Fitting a minibinder to a type VI secretion FHA domain protein

An isoleucine on a short helix, flanked by proline-rich loops, marked this site on a type VI secretion system-associated FHA domain protein from Accumulibacter sp. The starting design was a 65-residue minibinder. All structures and binding effects here were computed; none were measured.

Target sequence: ASAATSASDTPADDATAARRVRAAIARGLGLSIDDLHESDPAILGEQIGELLRLLTGELRQLVARRAAALDEPPTLHSAIGGSNPLAIMPSSEEALRILFGPPRQAFLAPREAYASSLHEVAQHWRATEAAMDTATRVLAGELAPSVIEQSAQTDKGFGQLLGARKGRYWEMYCERWSKRPALQPERPLASFLRTFAEHALDGSGGPGKTGGSEGGAGA

Starting binder: SRARVRAAHNLIDAIERLVDAGEATPYAPHFAEQLEKAIPVAREAGDPEGLRRAEQLLERVRRLQ

Modelled complex:
Amino acid sequence: ASAATSASDTPADDATAARRVRAAIARGLGLSIDDLHESDPAILGEQIGELLRLLTGELRQLVARRAAALDEPPTLHSAIGGSNPLAIMPSSEEALRILFGPPRQAFLAPREAYASSLHEVAQHWRATEAAMDTATRVLAGELAPSVIEQSAQTDKGFGQLLGARKGRYWEMYCERWSKRPALQPERPLASFLRTFAEHALDGSGGPGKTGGSEGGAGA
Amino acid sequence: SRARVRAAHNLIDAIERLVDAGEATPYAPHFAEQLEKAIPVAREAGDPEGLRRAEQLLERVRRLQ
């Protein structure tokens, strides 16, 4: 009779537990367990934790940069109940402690917290692009020399009576400039973004919003 | 805007729950700064309830320090 009381069950139990953990990690990544090079689940777990901490820190910096550009606290971005630990907590460590500690009713769960922050940052990037595009179109469409001259030609009879064509151009330019304070250099960046980014800052694209035609069809 | 009013109340709710649970003390200076920045936003948005809530919570948070 073999000595079945030795360590045979313990090594097999450890190997089974290790494989179970590696399989779970592979499922979470959307991979096969055979795609994972590292066979030690403790080392693999630590690698994943380190990557998560890095990504959390970088995402929090982007969230903070958005808030600074809008001159708002980072937490003023969600219209839905529940606050995002990635935005409200003072460090990555404290945010991670809330996210992976005991559940808290006032805070988003981890998946929603990360999705919301990523969506917010992506939406801010699109809003910044839209603001630049719109502001450029305003400059070209209202203040370009040819546009001013064309508008003054619409008043041709009045301008001919005055005889001061270039003075008329300058007056028209100044009038249009004064009606666009968000283009002026002394205005805060937040005022520029709020004026020219139209719908992109209103939060219409929450985490559940698909990217629409631009995300799917290459529109 | 209405979205900013709602977001301010979400901020207040989250901080208030941590304070009520006795867990806000390590973060009190940070939460005070967030509330101090939210108060002008609530005032500009014309949200008198949000303003009162933020000011009352700020006093509570400052007492934790």

That isoleucine, the target's Ile88, initially met the binder's Leu11 on helix 1 and His30 and Gln34 on helix 2. Each variant was made from the best design so far, called the parent, and compared with it. Edits always refer to the binder.

1. The variant p.Asn10His/p.Ala14Phe/p.Tyr27Val changed two helix 1 residues that grazed the target near Ser83, plus a loop tyrosine resting on the target's Met89, Pro90 and Glu94. Predicted binding was much lower. No reliable bound arrangement emerged. Crowding by Phe14 or loss of the tyrosine ring might have been responsible, but the effects could not be separated.

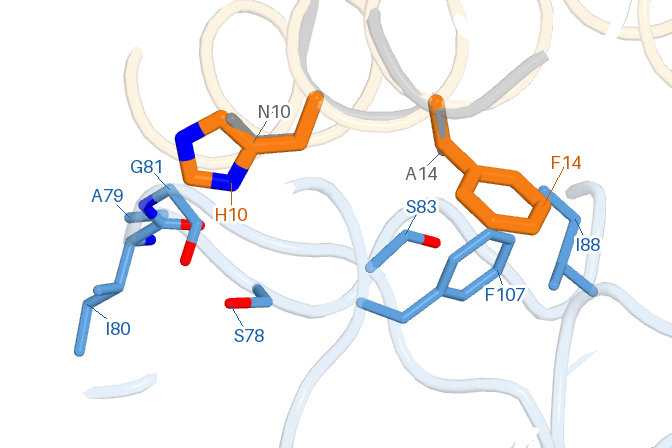
The p.Ala14Phe and p.Asn10His edits overlaid on the parent's pose near target Ser78, Ser83 and Ile88, with old side chains gray, new ones orange and target residues blue. Throughout, dashed lines are the polar contacts of just the one model drawn; the discussion ignores those that don't recur across predictions.

2. The edit p.Ala38Lys lengthened a helix 2 residue that brushed the target's Pro73. Relative to the parent, it was predicted to bind worse. Lysine found no lasting partner and the binder moved, gaining contact with the target's Pro73 and Leu76 while helix 1 let go of Glu72, Ile88 and Ala106. A long, charged side chain may have suited this proline's neighborhood poorly.

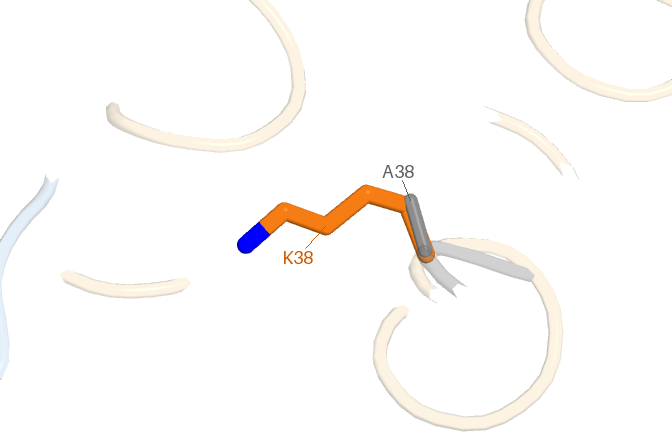
The p.Ala38Lys edit with the old binder overlaid on the new pose, where no target residue is near enough to draw.

3. In p.Arg6Trp/p.Gln34Tyr/p.Lys37Trp, only the helix 2 glutamine had been engaging the target, touching Ile88 and hydrogen-bonding to its backbone. In a word, the prediction was worse. Tyr34 reached the target's Pro73, Pro74 and Ile88, Trp37 met Glu72 and Pro73, and Trp6 stayed unengaged. The hydrogen bond disappeared, as did the contact between binder His30 and target Met89. The added aromatic surface apparently did not compensate.

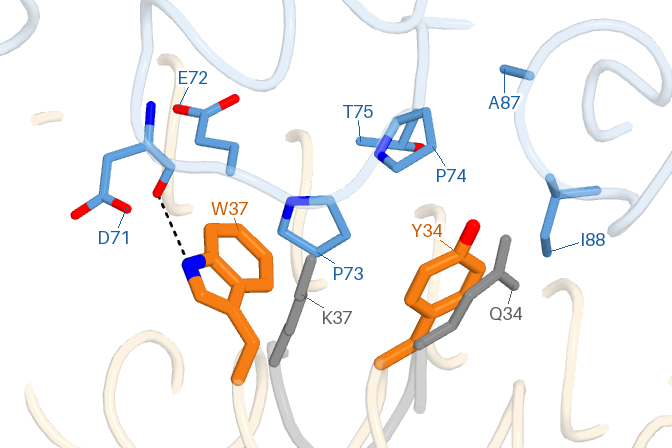
The p.Gln34Tyr and p.Lys37Trp edits beside target Glu72, Pro73, Pro74 and Ile88.

4. With p.Phe31Val, helix 2 gave up a ring that lay against the target's Met89. The variant behaved as a compromised binder in the model, and could not be placed with confidence. Valine is shorter and less comfortable in helices, so it may have left a gap beside the methionine or weakened the binder's fold.

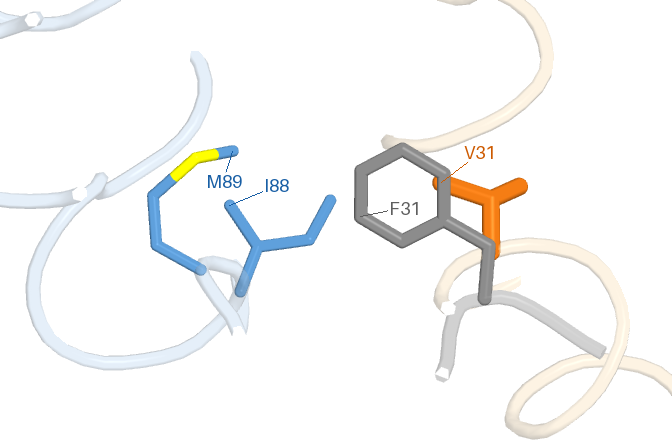
The p.Phe31Val edit next to target Ile88 and Met89.

5. For p.Leu18Tyr, which replaced a helix 1 leucine touching the target's Phe107, computed binding was lower. Tyrosine still reached Phe107, but binder Phe31 lost hold of target Met89. The larger ring may have disrupted the close fit of neighboring hydrophobic side chains.

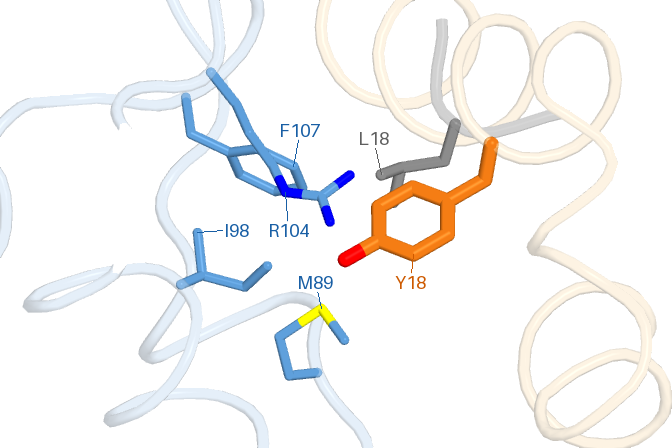
The p.Leu18Tyr edit among target Met89, Ile98, Arg104 and Phe107.

6. The edit p.Leu18Ile swapped that same leucine, beside the target's Phe107, for its isomer. The variant was predicted to bind better and became the parent. Ile18 touched the target's Ser83 and Ala106 as well as Phe107. The binder resettled: Arg4 reached target Asp71, Ala7 met Glu72, and the Ala14 backbone hydrogen-bonded to Ser83. Losses included the salt bridge from binder Glu23 to target Arg104. Branching nearer the backbone seemingly seated helix 1 more snugly.

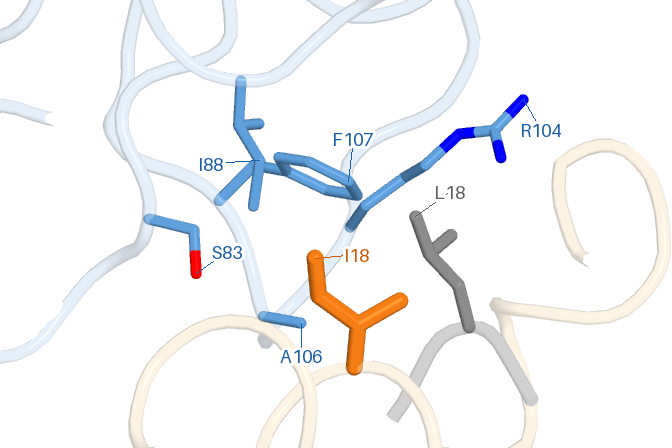
The p.Leu18Ile edit with target Ser83, Ala106 and Phe107.

7. Next, p.Gln34Met removed the helix 2 amide that hydrogen-bonded to the backbone of the target's Ile88. The one-word forecast was better, and the edit was kept. Methionine lay against the target's Pro74 and Ile88, while binder Ile18 also reached Ile88. A flexible, nonpolar chain between these nonpolar residues was apparently worth more than the hydrogen bond.

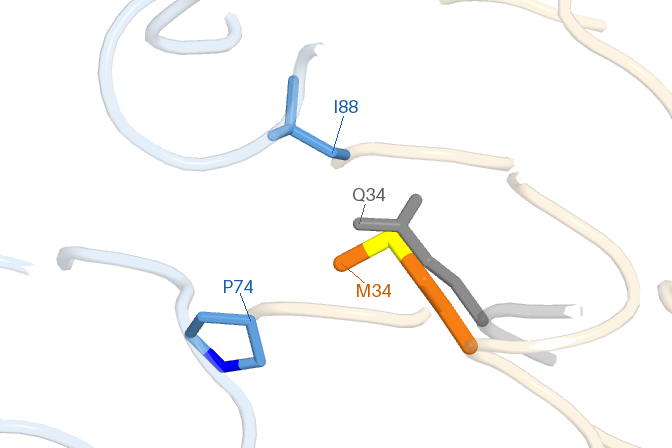
The p.Gln34Met edit alongside target Pro74 and Ile88.

8. The variant p.Ala3Ser/p.Ala14Ser/p.Ala21His replaced three helix 1 alanines. Ala3 and Ala21 skimmed the target's Glu72 and Ala106, respectively, and the Ala14 backbone bonded to Ser83. It was modelled as an improved binder, and all three edits went forward. Ser3 hydrogen-bonded to Glu72, Ser14 retained the backbone bond, and His21 leaned on the target's Gln105 and Ala106, although Ile18 left Ile88. Polar side chains plausibly suited these loops, but no edit could be credited alone.

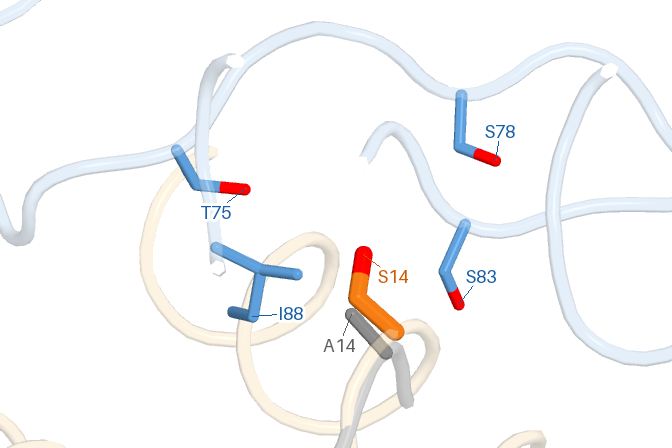
The p.Ala14Ser edit near target Thr75, Ser78, Ser83 and Ile88.

9. In p.Leu11Pro/p.Tyr27Phe/p.Ala38Ser, the outgoing helix 1 leucine touched the target's Pro73 and Thr75, the loop tyrosine touched Met89 and hydrogen-bonded to Glu94, and the alanine grazed Pro73. Expected binding was far lower. Pro11 made only glancing contact, Ser38 made none that lasted, and Phe27 met Met89 and Ile98 without the hydrogen bond. Binder Ser3 also lost its bond to target Glu72. A helix-breaking proline was a natural suspect, though the missing hydroxyl may have contributed.

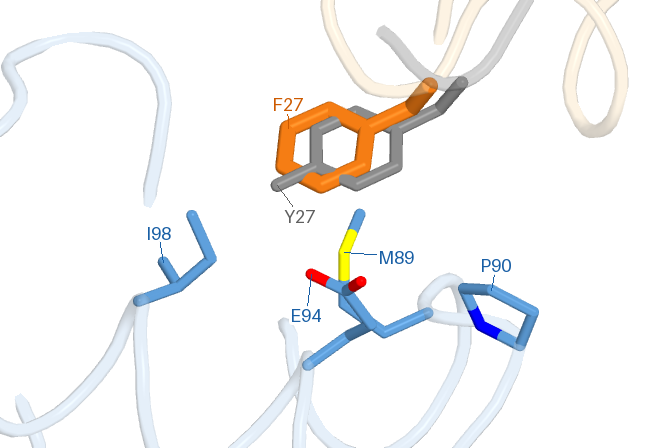
The p.Tyr27Phe edit among target Met89, Pro90, Glu94 and Ile98.

10. The edit p.Ile18Val shortened the residue nestled against the target's Ser83, Ala106 and Phe107. The variant was expected to bind about as well as the parent, which was retained. Valine kept Ala106 and Phe107 but not Ser83. On the binder, Ser14 gained contact with target Ile88 as Ile15 lost it. Valine shares isoleucine's branching, suggesting that shape mattered more than length.

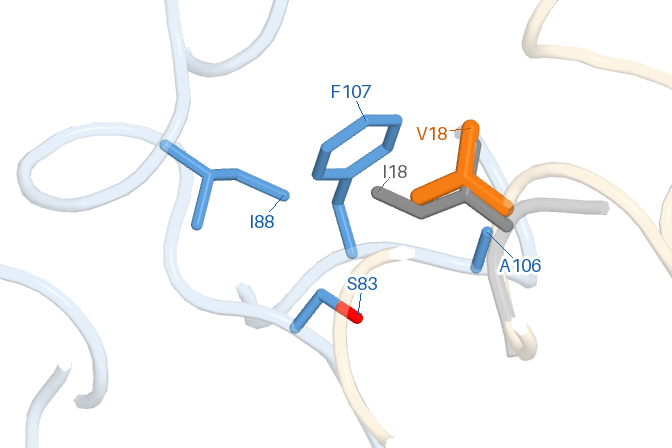
The p.Ile18Val edit facing target Ser83, Ile88, Ala106 and Phe107.

11. With p.Leu11Met/p.Tyr27Trp/p.Ala38Ile, the leucine by the target's Pro73 and Thr75, the tyrosine by Met89 and Glu94, and the alanine near Pro73 were changed together. The computed verdict was neutral, so the parent stayed. Met11 added the target's Pro74, Ile38 met Pro73, and Trp27 reached Ile98 while preserving the Met89 contact and Glu94 hydrogen bond. However, binder Met34 and Val41 left Pro74 and Pro73, respectively. The new side chains may simply have taken over surface already covered.

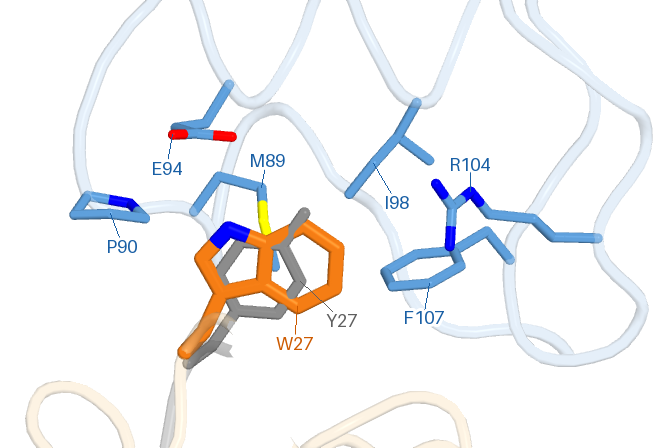
The p.Tyr27Trp edit with target Met89, Glu94 and Ile98.

12. The variant p.Ala7Ile/p.Ile18Gly/p.Phe31Ile altered a helix 1 alanine against the target's Glu72 and Pro73, the isoleucine by Ser83, Ala106 and Phe107, and the ring on Ile88 and Met89. It was predicted to be a severely compromised binder, with no trustworthy placement. Glycine removed a hydrophobic side chain entirely, Ile31 echoed the earlier valine, and Ile7 may have been too bulky. Any of these could have contributed.

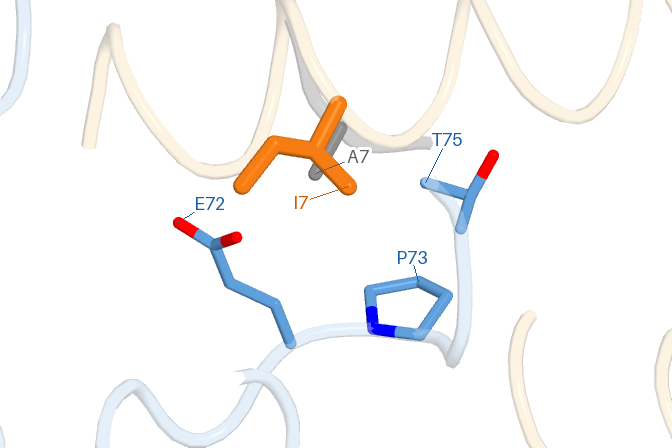
The p.Ala7Ile edit superimposed on the parent's pose beside target Glu72, Pro73 and Thr75.

13. For p.Ser1Gln/p.Ile18Phe/p.Tyr27Val, the starting points were a terminal serine hydrogen-bonded to the target's Arg194, the isoleucine by Ala106 and Phe107, and the tyrosine bonded to Glu94. Modelled binding was much lower. Both hydrogen bonds vanished, with Val27 touching only Met89 and Pro90. Phe18 spread over the target's Ile88, Met89, Ile98 and Phe107 but abandoned Ser83 and Ala106. Although the Glu23 salt bridge returned, the result fitted the earlier hint that rings suited position 18 poorly, without isolating that cause.

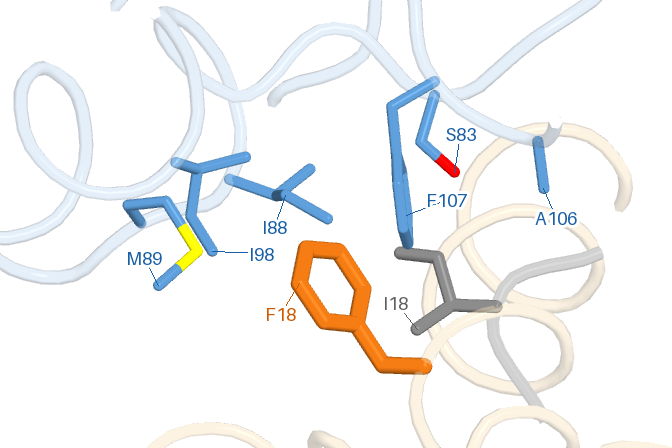
The p.Ile18Phe edit amid target Ile88, Met89, Ile98 and Phe107.

14. In p.Ser3Val/p.Arg4Tyr/p.Ser14Thr, helix 1 exchanged a serine bonded to the target's Glu72, an arginine salt-bridged to Asp71 yet close to positively charged Arg194, and a serine whose backbone bonded to Ser83. The variant was predicted to bind far worse than the parent. Tyr4 kept a hydrogen bond to the Asp71 backbone and met Pro73, while Thr14 touched Gly82 and Ile88. The binder slid, and the salt bridge and both serines' bonds were gone. Those polar links had likely helped to position the helix.

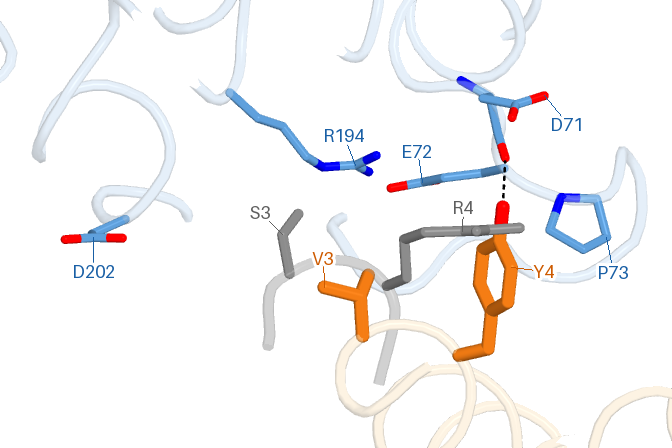
The p.Arg4Tyr and p.Ser3Val edits near target Asp71, Glu72, Pro73 and Arg194.

15. The edit p.Val41Ile extended a helix 2 residue resting on the target's Pro73. Summed up in a word, the prediction was neutral, and valine stayed. Ile41 additionally touched the target's Glu72, while binder Asn10 reached Thr75 and Tyr27 reached Ile98. These extra contacts brought no clear benefit, for reasons the model left unexplained.

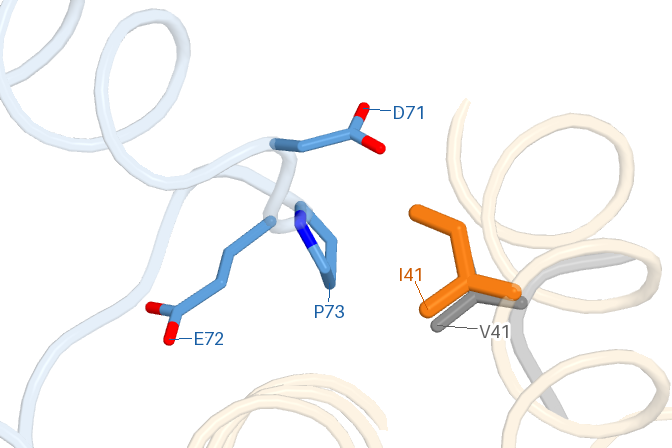
The p.Val41Ile edit beside target Asp71, Glu72 and Pro73.

16. The variant p.Ser3Ala/p.Ala8His/p.Arg17Phe changed helix 1 at the serine bonded to the target's Glu72, an alanine grazing Pro73, and an arginine lying along Gly81, Gly82 and Ala106. It behaved as an improved binder in the calculation and was adopted. Ala3 gave up the hydrogen bond, His8 settled on Pro73, and Phe17 covered the target's His77, Gly82 and Ala106. Binder Asn10 hydrogen-bonded to the His77 backbone, Leu11 met Leu76, and Arg4 no longer sat near Arg194. Ile15 and His30 lost contact with the target's Ile88 and Met89, respectively. Closer engagement of the His77 loop probably helped, though individual contributions remained unresolved.

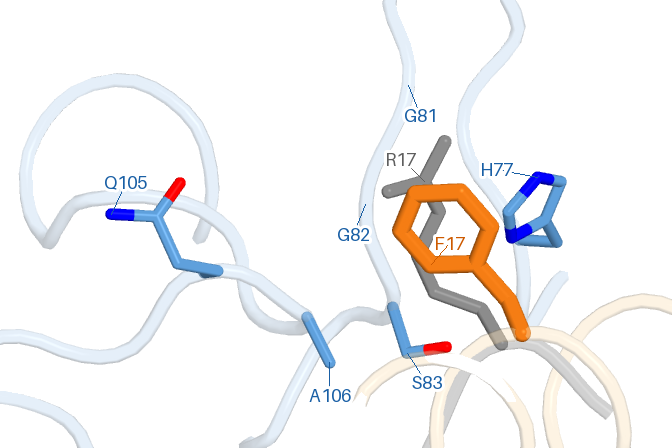
The p.Arg17Phe edit with target His77, Gly82 and Ala106.

That last variant was the best overall, with a confidently modelled interface and far better predicted binding than the start. Position 3 had returned to alanine, leaving p.Ala8His/p.Ala14Ser/p.Arg17Phe/p.Leu18Ile/p.Ala21His/p.Gln34Met.

Final binder: SRARVRAHHNLIDSIEFIVDHGEATPYAPHFAEMLEKAIPVAREAGDPEGLRRAEQLLERVRRLQ

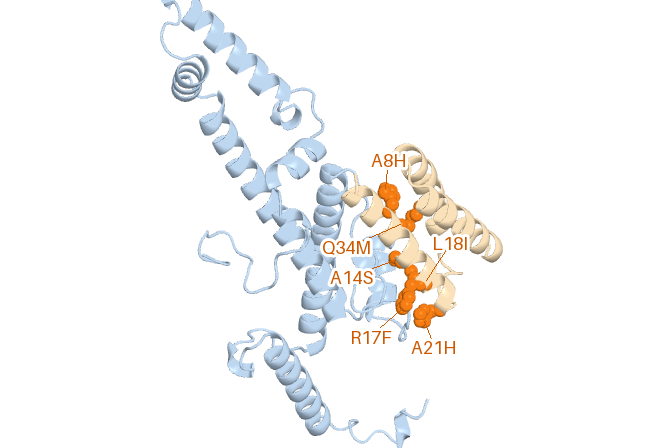
The whole final complex, with the target pale blue, the binder pale orange and side chains differing from the start as orange spheres.

The predictions favored a hydrophobic center, and single edits gave the clearest evidence for it: isoleucine or valine at binder position 18 against the target's Ala106 and Phe107, phenylalanine at 31 against Ile88 and Met89, and methionine at 34 against Ile88. Position 27 seemed to need a ring beside Met89 with a hydrogen-bond donor, either tyrosine or tryptophan, although the final model lacked the Glu94 bond.

Along helix 1, the favored design paired Arg4 with the target's Asp71, and used Asn10 and a small Ser14 to hydrogen-bond to the loop running from Leu76 to Ser83. Rings at positions 8, 17 and 21 covered the target's Pro73, His77 and Gln105, though their support came only from combined edits. The predictions argued against tyrosine at 18, valine at 31 and lysine at 38, and less directly against proline at 11, valine at 27 and losing Arg4. They gave little reward for bulk that merely added contacts.